# Side-chain swaps in a minibinder against a YugN-like protein

The starting design is a 63-residue minibinder that lays a strand, a helix and a loop against a YugN-like family protein from Cohnella. Every structure and binding effect described here is computed, not measured.

Target sequence: MLLDNTGLNGVRSDLAHLDESSDKLGFVRWQWEYRRATYDLKLHDRTSGQDYFLRIATRAVEGKLENPDAILEVEAVYIGRATFPHGLDYESPVPSTILNAATQRTQELKKLLS

Starting design: QKMTIKELIERLQKKPKGQKVPLRLRLPDGREISAQGKAEQIVSAFELYSEYPEPIELISIEQ

The two are predicted to dock like this:
Amino acid sequence: MLLDNTGLNGVRSDLAHLDESSDKLGFVRWQWEYRRATYDLKLHDRTSGQDYFLRIATRAVEGKLENPDAILEVEAVYIGRATFPHGLDYESPVPSTILNAATQRTQELKKLLS
Amino acid sequence: QKMTIKELIERLQKKPKGQKVPLRLRLPDGREISAQGKAEQIVSAFELYSEYPEPIELISIEQ
């Protein structure tokens, strides 16, 4: 599920600030590409027993991801149902409780990045 | 250092709560992935895959 109206798309931050802000909210940064990283937060749905990930997809627009001064830009925000370590099901419906939790966390992250 | 995902989870669970971990590993297909975050959040991401039988290579778990 693509979240188009979080206000995060196009936001830029240095790596150090983005890591600090996202860590306060429990995100984990993942990297398996040269210039892209995702900030993932697991959200558990007690009703279905299923897990979802709120994923903040970013790319390096200046510098390298090893450098705390590198500049990242948020490309997209997703909610995906967990099926394996780094692949998500973006097509399945998202429970309203998960959507509400993801909305809250994206707004908190936007405040911290401001 | 080859290990299963279950063995990686067990190693991460020994870390103090809130400890940030810079994790680097290599998958069986040769892809390298990295993670940065609190140990318990990284464990939470791997829990669904704890029964995955193929070994992974732990490159580093410390700064």

The binder's third strand pairs with a target strand, S34 and Q36 making backbone hydrogen bonds to target Q31 and R29. Binder I33, A35 and F46 gather around target W30. From the binder's second helix, I42 and A45 meet target V28 and F53, while S44 and E47 engage target K42. The following loop reaches target residues A82 to P85, and binder K20 forms a salt bridge with target D23.

Each mutant is made from the running best and compared with it.

## G37A

With G37A, the binder is predicted to rank far below the starting design. G37, in the third strand, only grazes target D23, F27 and V28, and the alanine mutant cannot be placed reliably on the target. There may be no room for a methyl group, or the backbone may need glycine's unusual angles.

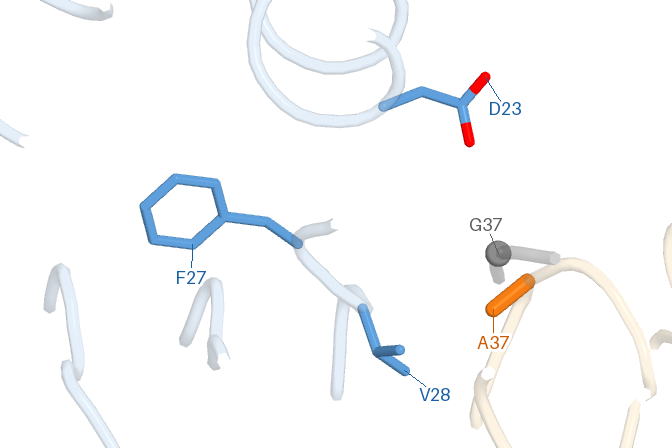
G37A beside target D23, F27 and V28, with the old side chain in gray, the new in orange and target residues in blue. Here and below, any dashes link polar atoms that lie close in one sampled model; the text goes by what most predictions agree on, which may be fewer bonds.

## F46L

The swap modeled here is F46L, and it appears to enhance binding. Both side chains rest against target W30 from the second helix. Elsewhere, binder L48 gains target D51 and F53, while binder I33 loses target W32. The smaller leucine may let the neighboring loop settle closer. F46L is carried forward.

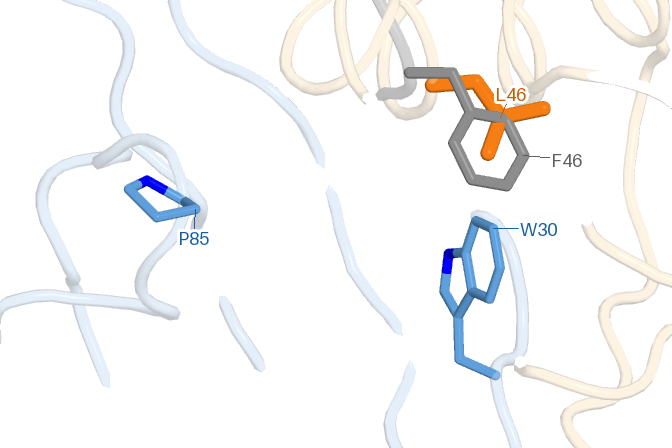
F46L with target W30 and P85.

## L46R

What L46R does is sharply reduce predicted binding. Leucine touched target W30, but arginine finds no lasting partner and the binder shifts. Binder L48 trades target D51 and A82 for W30, and binder S44 loses a hydrogen bond to target K42. A charge probably suits this hydrophobic patch poorly, and leucine stays.

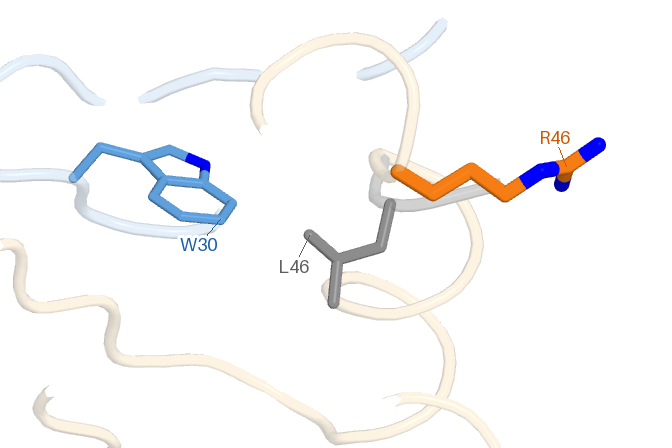
L46R with target W30.

## Q41L

With Q41L, the modeled complex seems more loosely bound. At this helix position, leucine keeps glutamine's contact with target G26 and adds V28. However, binder K20 and K38 no longer lie against target D23, and binder Y52 leaves target F84. Those losses may outweigh the added hydrophobic contact.

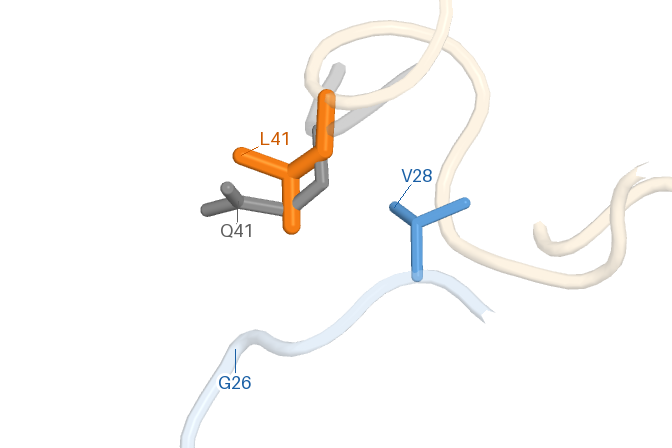
Q41L with target G26 and V28.

## A45W

The computed effect of A45W on binding is unfavorable. Alanine in the helix touches target F53, whereas tryptophan also reaches W30 and hydrogen-bonds to D40. Meanwhile binder S44 loses its hydrogen bonds to target K42, and binder L48 leaves target D51. The large ring seems to gain contacts at its neighbors' expense.

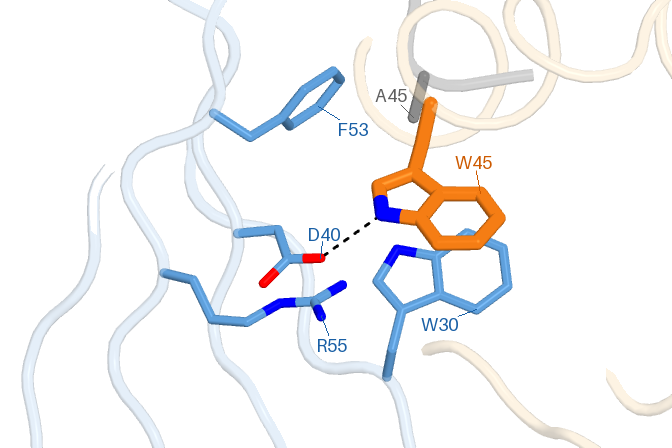
A45W with target W30, D40, F53 and R55.

## I42E

With I42E, the binder is expected to rank far below the running best. Isoleucine covers target V28 from the helix, and with glutamate no dependable bound arrangement emerges. Burying a carboxylate against a nonpolar surface probably strips away its water without offering a partner in return.

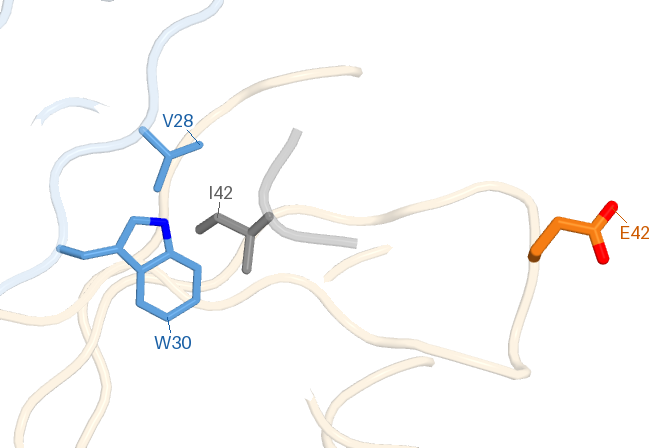
I42E laid onto the earlier design's pose, with target V28 and W30.

## A35E

Modeled here is A35E, which appears to impair binding severely. The strand's alanine tucks against target W30, while the mutant has no trustworthy placement. Glutamate is both longer and charged, and either property could be the problem beside the paired strands.

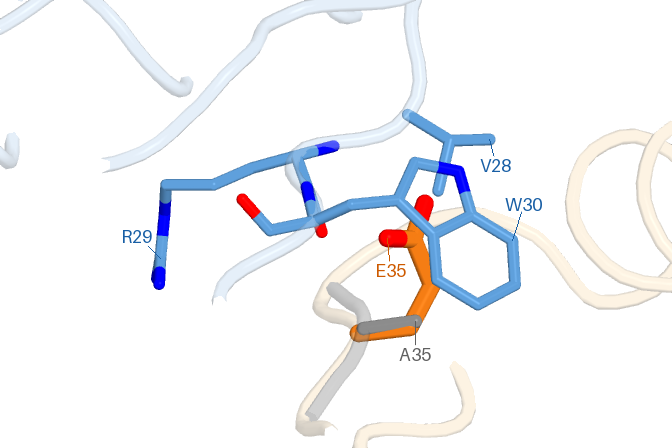
A35E laid onto the earlier design's pose, with target V28, R29 and W30.

## Q41N

Put simply, Q41N boosts predicted binding. Asparagine keeps the contact with target G26 and adds a hydrogen bond to its backbone. Being one methylene shorter than glutamine, it may hold its amide at a better distance. Q41N joins F46L in the running best.

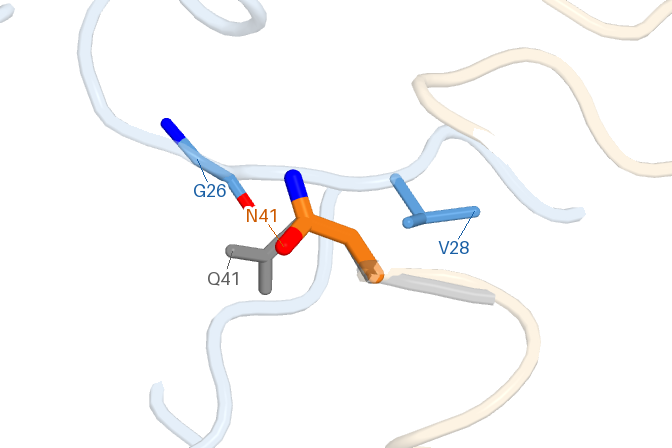
Q41N with target G26 and V28.

## G37A on the F46L+Q41N background

With G37A, the predicted complex again seems far more loosely bound. Glycine now just brushes target D23, and alanine once more leaves the binder's placement uncertain. A residue can evidently matter a great deal while hardly touching the target.

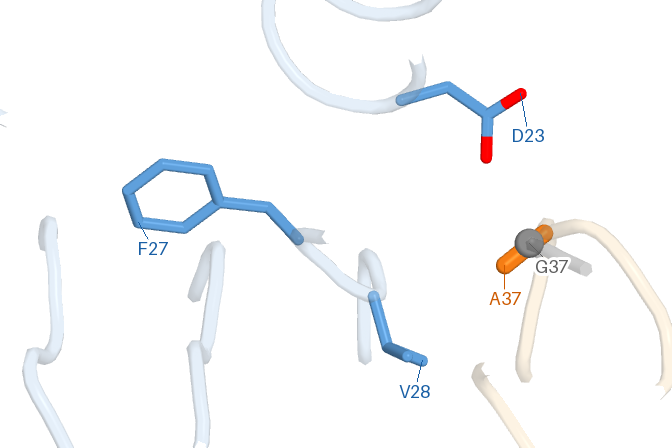
G37A with target D23, F27 and V28.

## I33F

For I33F, the predicted effect on binding is unfavorable. In the running best, this strand isoleucine leans on target W30, whereas phenylalanine meets W32 instead. The branched side chain may fit W30 in a way that the new aromatic contact cannot replace.

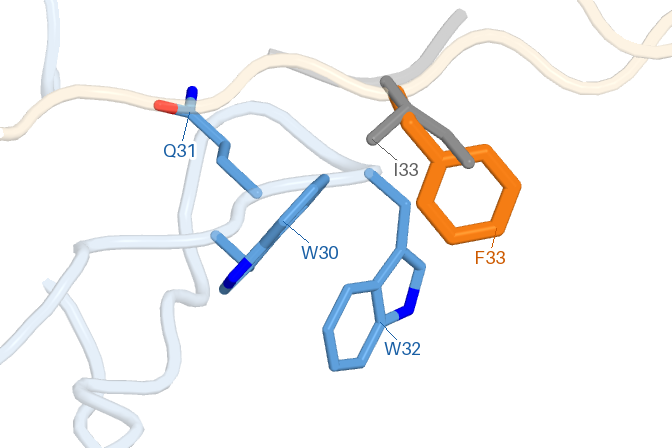
I33F with target W30, Q31 and W32.

## S34T

With S34T, the binder is predicted to rank alongside the running best. Serine and threonine make the same strand-pairing hydrogen bond to target Q31. That bond uses only backbone atoms, which probably explains the indifference. Serine stays.

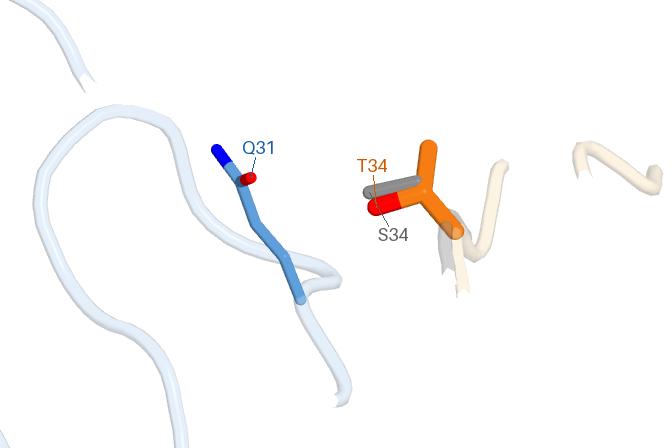
S34T with target Q31.

## L48P

This mutant models L48P, and it appears to strengthen binding. In the loop after the helix, leucine currently touches target F53 and A82, and proline adds K42 and D51. Binder Y49 also gains target H86 and a hydrogen bond to the G87 backbone. In exchange, binder N41 loses its hydrogen bond to target G26, and binder L46 leaves target W30.

Proline restricts the backbone and may hold the loop in a shape that fits this surface. L48P is carried forward.

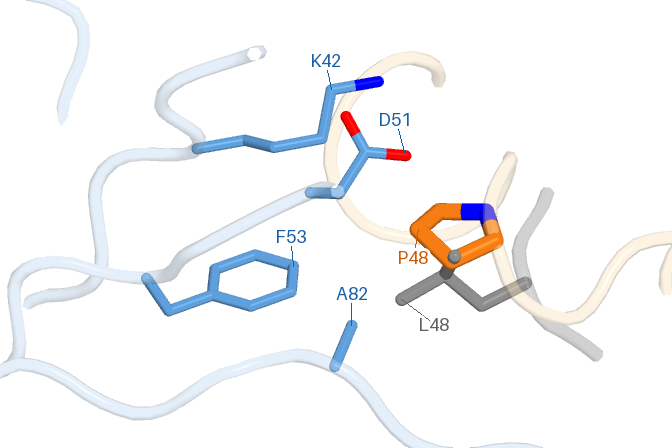
L48P with target K42, D51, F53 and A82.

## E47Q

E47Q basically leaves predicted binding as it was. The helix glutamate forms a salt bridge with target K42, which glutamine scarcely reaches. Salt bridges that compete with water often contribute little, and this may be such a case. Glutamate stays.

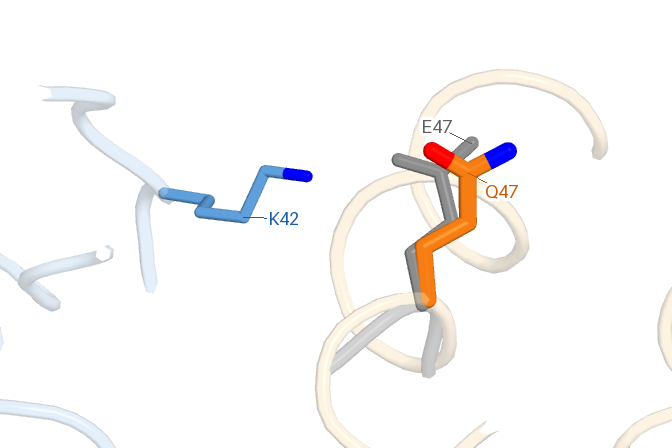
E47Q with target K42.

## S34T on the F46L+Q41N+L48P background

With S34T, the modeled complex seems about as tightly bound as before. The backbone hydrogen bond to target Q31 persists, and threonine's extra methyl group finds no new contact. The swap is not kept.

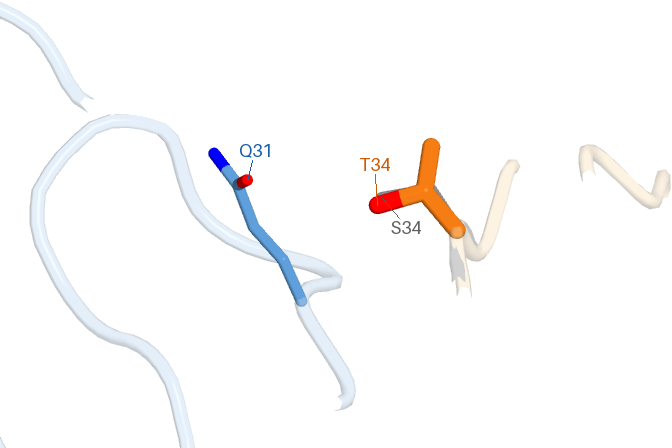
S34T with target Q31.

## Y52L

Y52L has an unfavorable computed effect on binding. The loop tyrosine lies across target F84 and P85, but leucine reaches only F84. Aromatic rings stack well against proline, so losing P85 is a plausible cause.

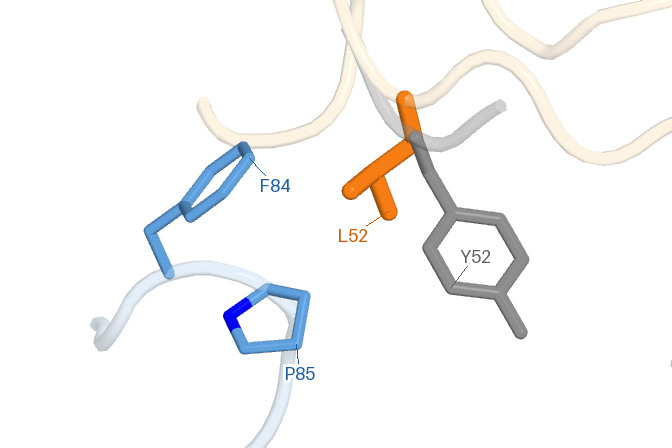
Y52L with target F84 and P85.

## I42L

With I42L, the binder is expected to rank below the running best. Both isomers touch target V28, but binder A45 loses target F53 and binder Y49 loses its bond to target G87. Binder Q36 does gain a hydrogen bond to target D19. The different branching may alter how the helix sits.

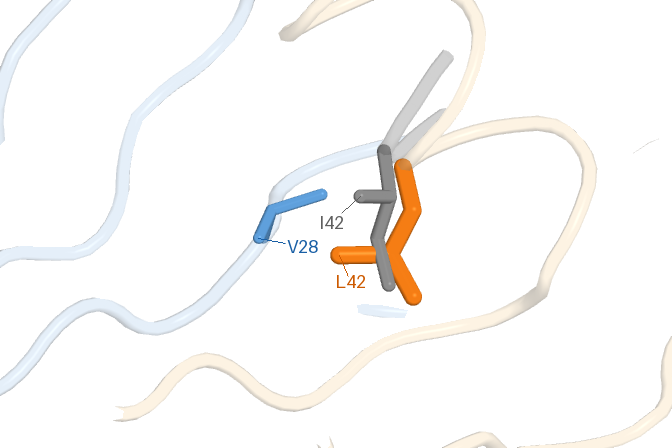
I42L with target V28.

## N41H

When N41H is modeled, it appears to impair binding. Histidine touches target G26 just as asparagine does, so the contacts do not explain the result.

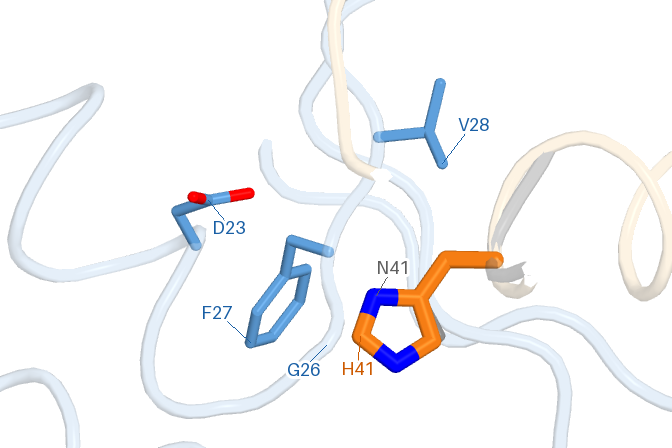
N41H with target D23, G26, F27 and V28.

## S34F

In essence, S34F leaves predicted binding unchanged. Phenylalanine preserves the backbone bond to target Q31 and also rests against that residue, to no evident benefit. The backbone again seems to do the work, and serine stays.

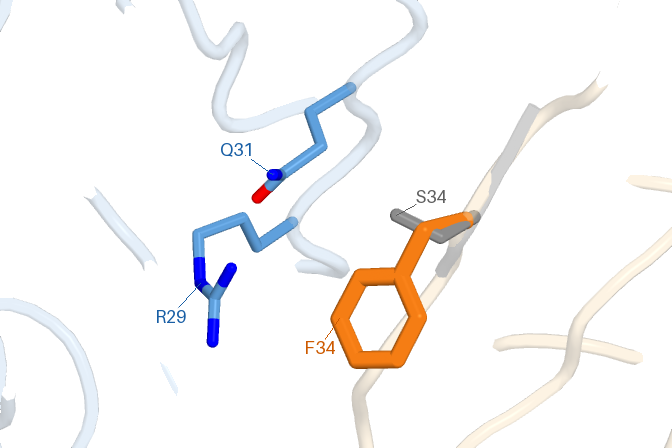
S34F with target R29 and Q31.

## Y52R

With Y52R, the computed complex seems more loosely bound. Arginine replaces tyrosine's packing against target F84 and P85 with a hydrogen bond to the F84 backbone. Binder I5, L27 and R31 gain contacts along that target loop, but binder P48 loses target A82, and binder Y49 loses target P85 and H86. As with leucine, the missing ring is the likely cost.

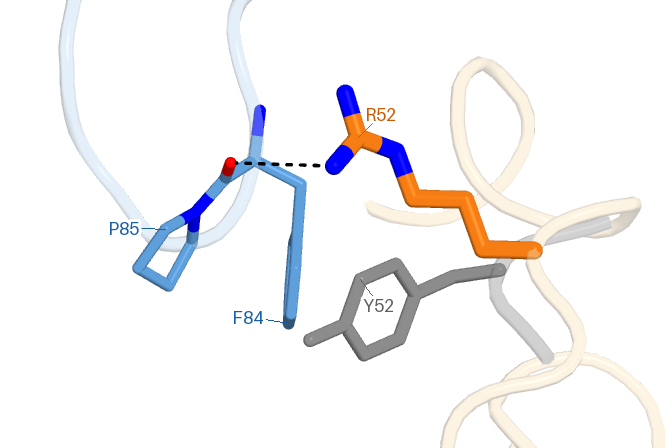
Y52R with target F84 and P85.

## The final design: F46L+Q41N+L48P

The overall best carries F46L+Q41N+L48P. It is predicted to rank far above the starting design, and its interface is modeled with confidence.

Final sequence: QKMTIKELIERLQKKPKGQKVPLRLRLPDGREISAQGKAENIVSALEPYSEYPEPIELISIEQ

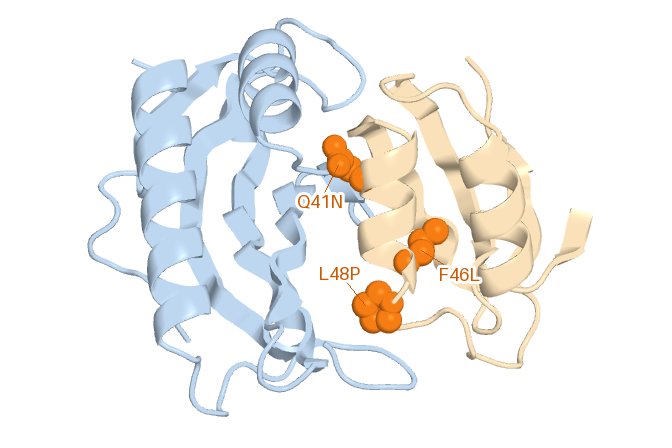
The whole final complex, with the target in pale blue, the binder in pale orange and the side chains of F46L+Q41N+L48P as orange spheres.

## What this target wants from a binder

The predictions favor a binder strand paired with target R29 and Q31, flanked by closely fitting nonpolar residues. Binder I33 and A35 suit target W30, I42 suits target V28, and A45 suits target F53. Binder position 37 favors glycine. At position 46, leucine does better than phenylalanine, although its direct contact with target W30 is absent from the final model.

At binder position 41, asparagine is favored beside target G26, though its hydrogen bond does not persist and may not be the whole reason. In the binder's loop, the predictions favor proline at 48 and tyrosine at 52, with the unswapped Y49 also lying against target P85. Position 34 tolerates threonine or phenylalanine, and position 47 can give up its salt bridge.

The swaps most worth avoiding are alanine at binder position 37 and charged residues at 35, 42 or 46, which bring the largest predicted losses. Bulkier rings at 33 or 45 and altered branching at 42 are also disfavored. A swap that adds contacts of its own can still weaken predicted binding, so each is best judged across the whole interface.